# Nanobody variants against a YqcC-like domain-containing protein

The target was a YqcC-like domain-containing protein from Gammaproteobacteria.

Target sequence: MSHNLHIALAEILMDVEKELRELRLWECDALPEAALLSQQPFAIDTMSFPQWLQFIFLPRMYTLVEQQLPLPGNCGIAPMAEQYFAPLSLNTSPLIDHLQQIDRLLTRS

Starting nanobody, numbered sequentially rather than by an antibody scheme: QLQLVESGGGLVQAGGSMRLSCAASRNIYDAFFGWHRQAPGKQRELVAKIFTDLGGYADSVKGRFTISRDNTKNTVYLQMNSLKVEDTAVYYCAASDFLTAETYWGQGTQVTVSS

The two are predicted to dock like this:
């Protein structure tokens, strides 16, 4: 059961990375070390939401999946994506769909 | 719940070194870990934070303090070198959920740097 969840999550995480690259939201430069000092959800005070996905969320989730470690519960990243991208002229529907899938898989009922 | 217990504090002369430890009650893969400090009459301030292998430091301690972790012992460390009197404070270990930023605090350990 948890093994199947890790496999399903790994596939969706790769799709998220693919969408970030296709939307040209994947940055080449590393974050400043000071960005890690955030004490806010999604590090909203020190980085953008796509940066948070690229530098915080994906690396951590890849590690949890690859090492078959316990996954977080109560994941709500899709609403943040909807808020961030709403004013932008980008086709983010595939990205948001993937994030919604992640939220469903990690949030138990 | 995640519980954090600090140790390693005490009295040290200026210019000296000290290592603080923070033992977590469970594995720490799902959290940012940080050290905060509160000097008498001052607000608590973030000193260092670690996520996976990446550490960030407050300007006042860069080059002198190093944060590290040992996942096999569920322990986070703060190595403090070239200590100054102004480093005197109660040091708190903190763990934050990387998705929600919910924070869990230790009880604190006193560090006193004498001139």
């Amino acid at each position: 059961m948890s093994h199947n969840l890790h496999i399903a999550l790994a596939e969706i995480l790769m799709d998220v990375e693919k969408e970030l690259r296709e939307l040209r939201l994947w940055e080449c430069d590393a974050l400043p070390e000071a960005a890690l000092l955030s004490q806010q959800p999604f590090a909203i005070d020190t980085m953008s939401f796509p940066q948070w996905l690229q530098f915080i969320f994906l690396p951590r989730m890849y590690t949890l999946v690859e090492q078959q470690l316990p996954l977080p519960g109560n994941c709500g990243i899709a609403p943040m994506a909807e808020q961030y991208f709403a004013p932008l002229s980008l086709n983010t529907s595939p990205l948001i769909d993937h994030l919604q899938q992640i939220d469903r898989l990690l949030t138990r009922s | 719940q995640l519980q954090l217990v600090e140790s390693g504090g005490g009295l040290v002369q200026a210019g000296g070194s000290m290592r603080l430890s923070c033992a977590a009650s469970r594995n720490i893969y799902d959290a940012f870990f940080g050290w905060h400090r509160q000097a008498p009459g001052k607000q608590r301030e973030l000193v260092a934070k670690i996520f996976t292998d990446l550490g960030g430091y407050a300007d006042s301690v860069k080059g002198r303090f190093t944060i590290s972790r040992d996942n096999t012992k569920n322990t986070v460390y703060l190595q403090m070198n070239s200590l100054k009197v102004e480093d005197t404070a109660v040091y708190y270990c903190a763990a934050s959920d990387f998705l929600t930023a919910e924070t869990y605090w230790g009880q604190g350990t006193q560090v006193t740097v004498s001139s």

All structures and changes in binding described here were computed predictions, not laboratory measurements.

## G55I

Predicted affinity rose with G55I in CDR2, and this variant became the parent, the design on which further swaps were made. The glycine had only grazed target E33 and L36, and the isoleucine did no more. The new contacts appeared elsewhere, as binder F32 settled against target L36 and framework residue L46 against target Q39. A branched side chain restricts the backbone far more than glycine does, so the swap may have helped indirectly by steadying CDR2.

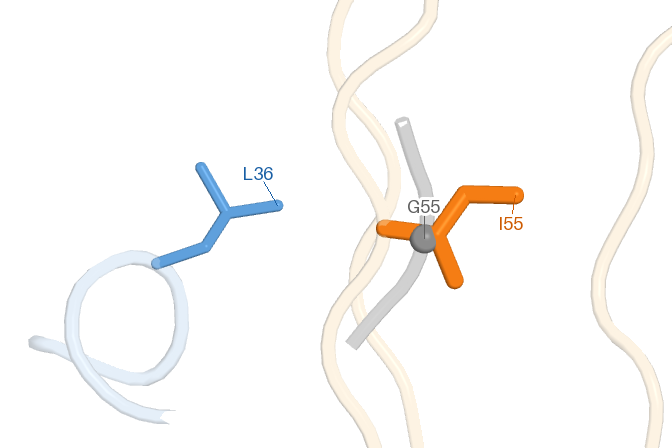
G55I beside target L36, with the old side chain in gray, the new one in orange and the target's residues in blue. Throughout, dashed lines are the polar contacts of just the one model drawn; the text follows the consensus of the predictions, so the two can differ.

## Y29D + F32L + T103E

The combination Y29D + F32L + T103E lowered predicted affinity and was not kept. In CDR1, Y29 had made a backbone hydrogen bond to target R60 and rested against both R60 and L69, whereas the aspartate hardly reached R60. Binder F32 had lain against target L36 and I56, but the smaller leucine only brushed S38. In CDR3, position 103 went from no steady contact to a marginal approach to target Q39 and P41.

Elsewhere, binder D30 gained a salt bridge with target R60, binder H36 met target Q39, and target W52 exchanged binder L99 for F98. The lost aromatic packing was a plausible cause of the decrease, though this variant could not separate the swaps.

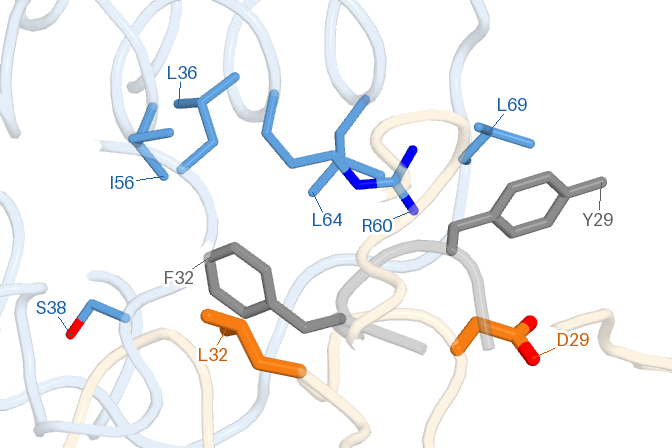
Y29D and F32L with target L36, S38, I56, R60, L64 and L69.

## Y29D + D30N + I55T

With Y29D + D30N + I55T, predicted affinity increased, and all three swaps passed into the new parent. Position 29 again gave up the tyrosine's contacts with target R60 and L69. Next to it, D30 had been only loosely near target R60 and P72, while N30 formed a hydrogen bond to R60. Threonine at 55 stayed on the fringe of target E33 and L36, as isoleucine had.

The new hydrogen bond was a candidate explanation, although no swap was isolated. Y29D was evidently tolerable in this company, which cast more suspicion on its partners in the preceding variant.

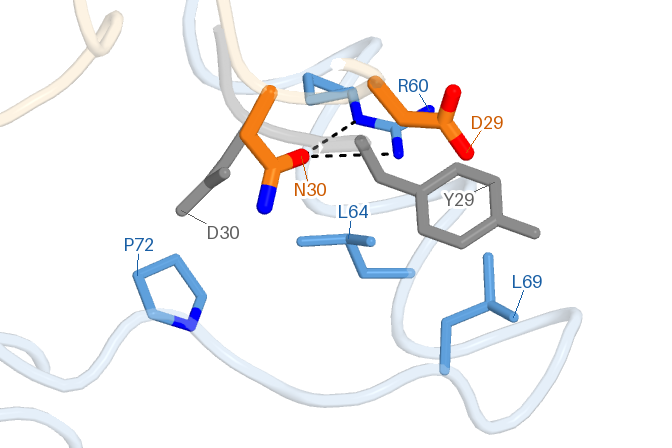
Y29D and D30N near target R60, L64, L69 and P72.

## T55I

T55I left predicted affinity about the same, and the parent kept its threonine. Neither side chain made more than glancing contact with target E33 and L36. Both residues branch close to the backbone, so their equivalence fitted the idea that shape mattered more than hydrophobicity at this position.

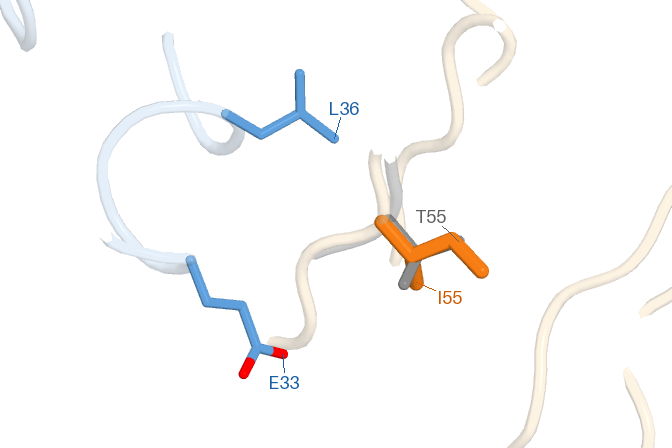
T55I next to target E33 and L36.

## F51D + T52D

Predicted affinity fell sharply with F51D + T52D in CDR2, and the pair was dropped. In the parent, the ring of F51 lay against target I56 and R60, while T52 only skirted R60. The variant could not be placed reliably on the target, so its contacts were unknown. Aspartates might seem natural partners for an arginine, but here they probably replaced useful nonpolar packing with charges that were costly to remove from water.

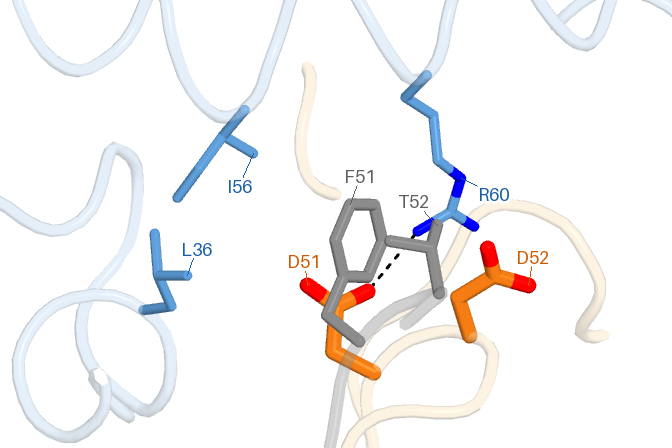
F51D and T52D with target L36, I56 and R60.

## N30D

The single swap N30D decreased predicted affinity, so asparagine stayed. Its hydrogen bond to target R60 gave way to a faint contact, and new packing between binder K49 and target L37 did not make up the difference. The two side chains are nearly the same size, which pointed to a preference for the neutral amide. One possible reason was that a carboxylate at 30 sat poorly beside the binder's own D29.

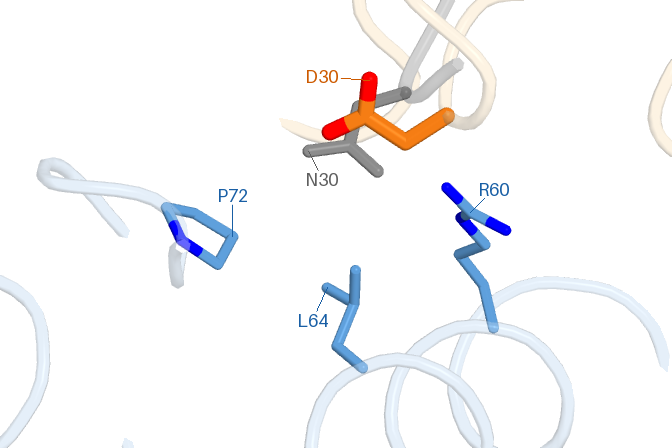
N30D with target R60, L64 and P72.

## T55I + G56A

T55I + G56A raised predicted affinity and became the parent. Position 55 remained peripheral. At 56, however, glycine had scarcely reached target E33, L36 and L37, and the alanine's methyl group now nestled against this helical patch. Binder Y57 also gained a backbone hydrogen bond to target E33, and A101 in CDR3 came against target F42.

Because T55I alone had made no clear difference on the same parent, the alanine most likely drove the gain. It may have filled a shallow gap while also stiffening the backbone.

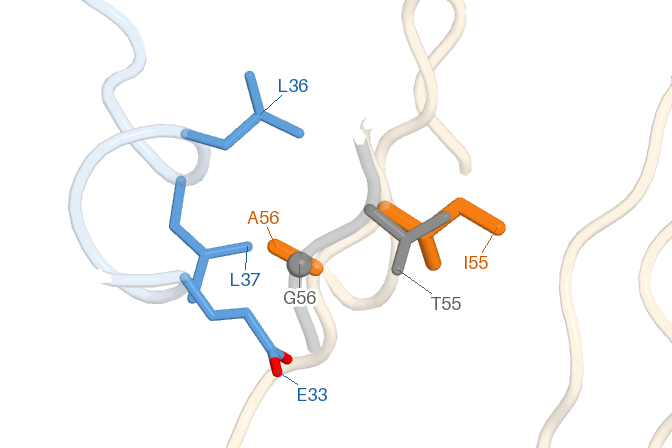
G56A and T55I with target E33, L36 and L37.

## A31Y + A56G

Predicted affinity fell with A31Y + A56G, and neither swap was retained. Position 31 in CDR1 had no lasting contact with the target as either alanine or tyrosine. Glycine at 56 loosened the fit against target E33, L36 and L37, and binder A101 lost target F42, although binder D29 picked up a salt bridge with target R60. The result was consistent with a useful methyl group at 56, but an indirect cost from the tyrosine could not be excluded.

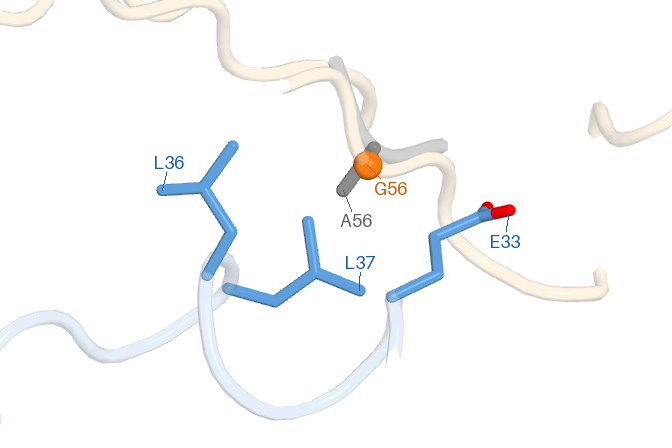
A56G beside target E33, L36 and L37.

## N30D on the A56 parent

Made on the parent carrying I55 and A56, N30D again lowered predicted affinity and was set aside. This time the aspartate did form a salt bridge with target R60 in place of the asparagine's hydrogen bond, while binder A101 lost its contact with target F42. The local contacts alone did not explain the decrease. Aspartate had now trailed asparagine both with and without a salt bridge, suggesting that the charge cost more here than pairing could repay.

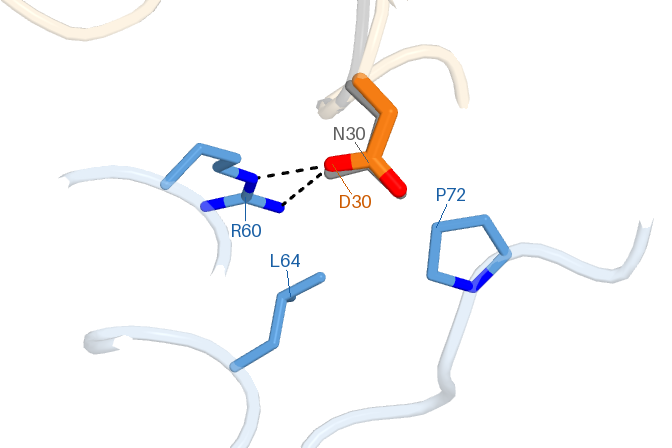
N30D alongside target R60, L64 and P72.

## F51L + Y57F + L99I

Predicted affinity decreased for F51L + Y57F + L99I, leaving the parent unchanged. Leucine at 51 kept contact with target R60 but no longer reached target I56. Binder position 57 retained its hydrogen bond to target E33, a backbone interaction that did not need the tyrosine hydroxyl. In CDR3, isoleucine at 99 occupied the leucine's place among target W52, F57, P72 and C75, and added both packing and a backbone-to-backbone hydrogen bond with target F42.

The partners of target R60 also shifted. It gained a salt bridge and a backbone hydrogen bond with binder D29 and a hydrogen bond with T52, but lost its bond to N30. Binder F32 came away from target L36, and binder L46 from target Q39. These losses may have outweighed the additions, though no one swap could be blamed.

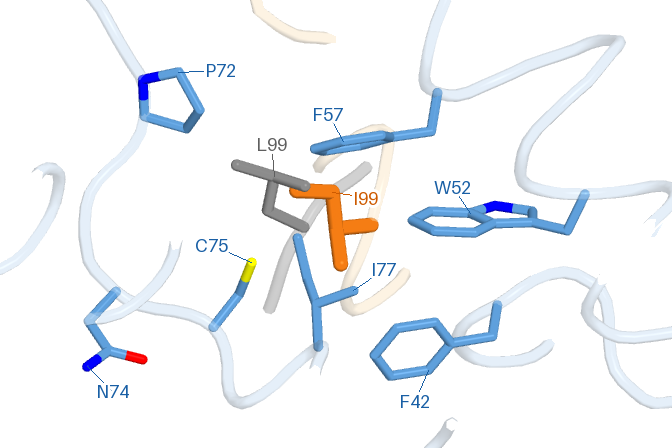
L99I among target F42, W52, F57, P72, N74, C75 and I77.

## F32L

On its own, F32L caused a large fall in predicted affinity and was rejected. The phenylalanine had spanned target L36 and I56, whereas leucine left both and lay against target F42. The effects spread across the interface. Binder L54 lost target L36, T100 lost target N74, and L46 traded its packing against target Q39 for a backbone hydrogen bond. Binder K49 bonded to the backbone of target Q40, and binder S96 met target P41.

Hydrophobic character alone therefore seemed insufficient at 32. The reach and flat face of the ring probably helped seat the surrounding loops.

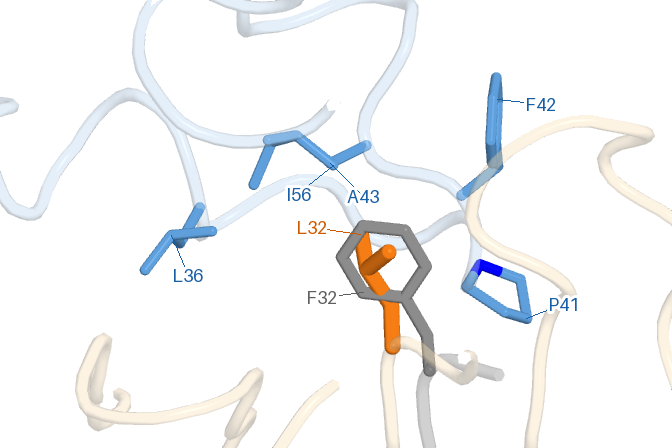
F32L with target L36, P41, F42, A43 and I56.

## F32L + A56G

With F32L + A56G, predicted affinity dropped steeply, and the parent stood. Leucine at 32 now had no steady partner in place of target L36 and I56, and glycine at 56 only skimmed target E33, L36 and L37. Binder A101 lost target F42 as well. Both swaps withdrew packing from target L36, but F32L had been so damaging alone that any added cost of the glycine was unclear.

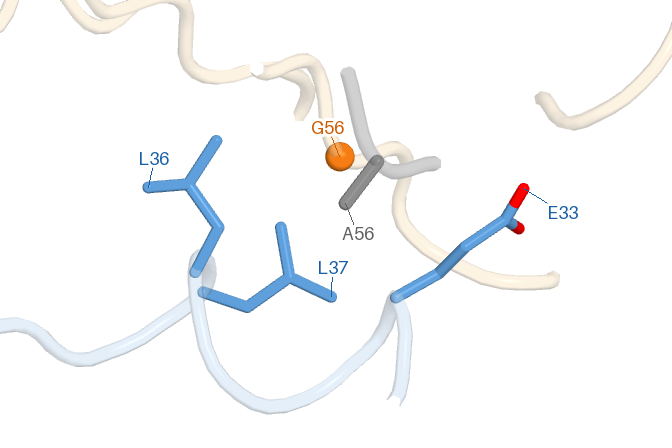
A56G and target residues E33, L36 and L37.

## N30D + A56G + T103E

The variant N30D + A56G + T103E showed a large decrease in predicted affinity and was not carried forward. Aspartate at 30 replaced the hydrogen bond to target R60 with a salt bridge, and glycine at 56 surrendered the close fit against target E33, L36 and L37. Position 103 had no stable contact before or after. In CDR3, T100 lost target N74 and A101 lost target F42. The fall exceeded that for N30D alone, as would be expected if the costs at 30 and 56 accumulated.

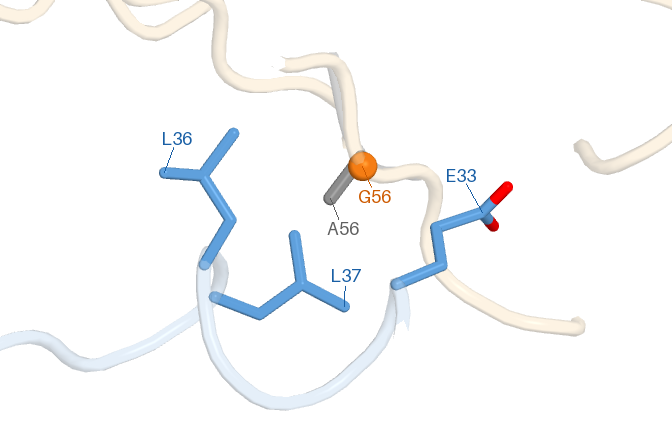
A56G near target E33, L36 and L37.

## N30G + I55T + A56N

With N30G + I55T + A56N, predicted affinity fell far below that of the parent, which was retained. No dependable bound arrangement emerged, so any explanation rested on the parent's contacts. Glycine at 30 removed the amide that had bonded to target R60, and asparagine at 56 brought a larger, polar group to the spot where a methyl had met target E33, L36 and L37. Threonine at the peripheral position 55 had been tolerated earlier and was the least likely cause.

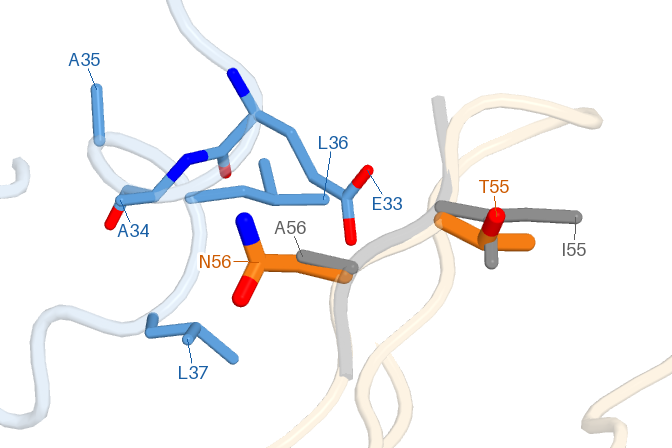
A56N and I55T, with the variant laid onto the earlier design's pose, beside target E33, A34, A35, L36 and L37.

## D53G + A56Y + A101R

D53G + A56Y + A101R greatly decreased predicted affinity and was discarded. Its position on the target was too uncertain to assign contacts. In the parent, D53 had no steady target partner, but both alanines fitted closely, A56 against target E33, L36 and L37, and A101 against target P41 and F42. Tyrosine and arginine may simply have been too large for those spaces, and glycine at 53 could also have loosened CDR2.

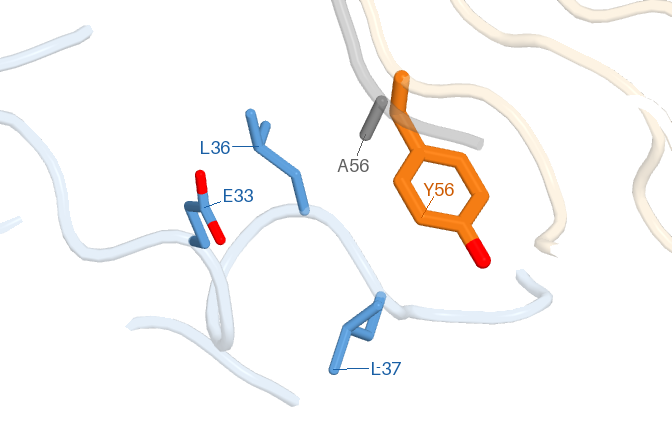
A56Y with target E33, L36 and L37.

## I55P + A56D + A101R

I55P + A56D + A101R brought a steep fall in predicted affinity, and none of the swaps was kept. The nanobody was modelled in a different pose. Positions 55 and 56 left the target helix around E33 and L36, with P55 making a backbone hydrogen bond to target R60 and D56 just reaching that residue. At 101, packing against target P41 and F42 was replaced by a hydrogen bond to the backbone of target M47.

These new bonds probably reflected displacement from the preferred site. In the parent's pose, aspartate at 56 would have faced the like charge of target E33, arginine could have crowded a nonpolar contact, and proline might have distorted CDR2.

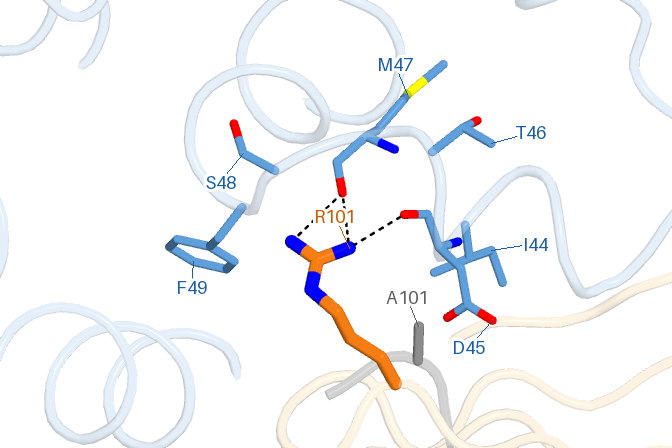
A101R, with the old binder laid onto the new pose, near target I44, D45, T46, M47, S48 and F49.

## L99Y

L99Y sharply decreased predicted affinity, so leucine remained. In the parent, this CDR3 side chain sat in a hydrophobic pocket formed by target W52, F57, P72 and C75. The tyrosine variant gave no trustworthy placement on the target. Since isoleucine had occupied the same pocket, the longer ring and its polar hydroxyl were probably more than the space could accommodate.

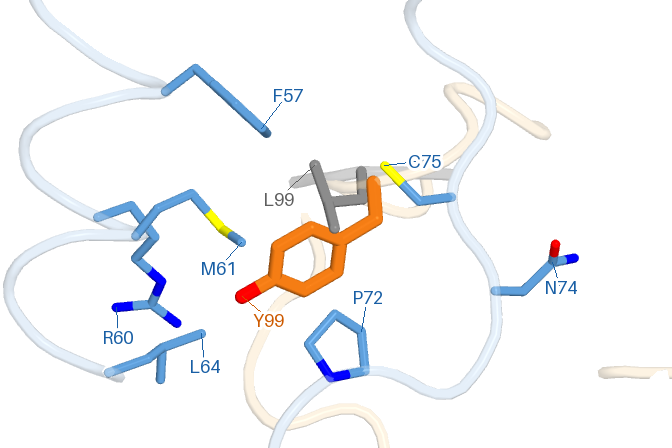
L99Y with target F57, R60, M61, L64, P72, N74 and C75.

## T103E

T103E left predicted affinity essentially unchanged, and the parent kept threonine. Neither residue at this CDR3 position held a steady contact with the target. This suggested that the decreases in the earlier variants containing T103E came mainly from their other swaps.

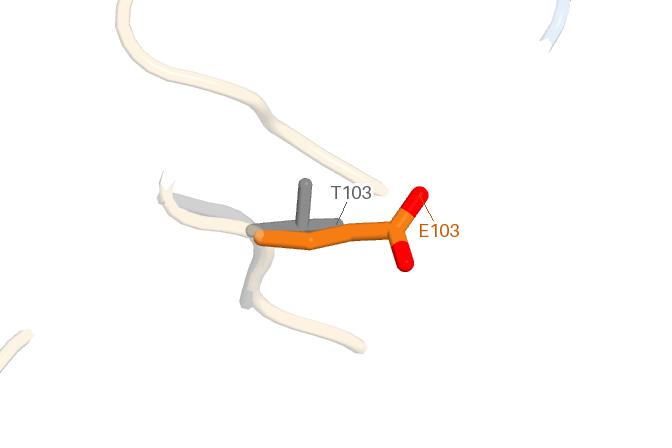
T103E, with no target residue close enough to be drawn.

## Y29D + D30N + G55I + G56A

The best design overall was the parent established by T55I + G56A, which differed from the starting nanobody by Y29D + D30N + G55I + G56A. Its predicted affinity was far higher than that of the start, and its interface was modelled with confidence.

Final sequence: QLQLVESGGGLVQAGGSMRLSCAASRNIDNAFFGWHRQAPGKQRELVAKIFTDLIAYADSVKGRFTISRDNTKNTVYLQMNSLKVEDTAVYYCAASDFLTAETYWGQGTQVTVSS

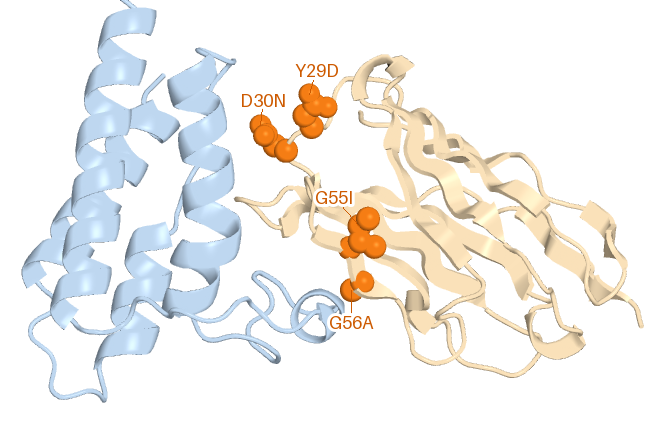
The whole final complex, with the target in pale blue, the binder in pale orange and the side chains that differ from the start as orange spheres.

## What the predictions favored

The predictions favored closely sized nonpolar side chains across all three CDRs. Phenylalanine at binder position 32, spanning target L36 and I56, did far better than leucine. F51 also appeared valuable against target I56 and R60, although it was never swapped alone. Position 99 suited an aliphatic residue such as leucine in the pocket of target W52, F57, P72 and C75. Alanine seemed the best fit at 56, against target E33, L36 and L37, and a small residue probably suited 101, beside target P41 and F42. At 30, a neutral amide bonded to target R60 was preferred. Binder L46, K49, L54, F98 and T100 also made contacts but were never varied.

There was more latitude at 55, which accepted isoleucine or threonine, and at 103, which accepted threonine or glutamate. The clearest choices to avoid were leucine at 32, tyrosine at 99 and aspartate at 30, even when it formed a salt bridge. Combined swaps also argued against aspartates at 51 and 52, arginine at 101, and either glycine or a larger, polar side chain at 56.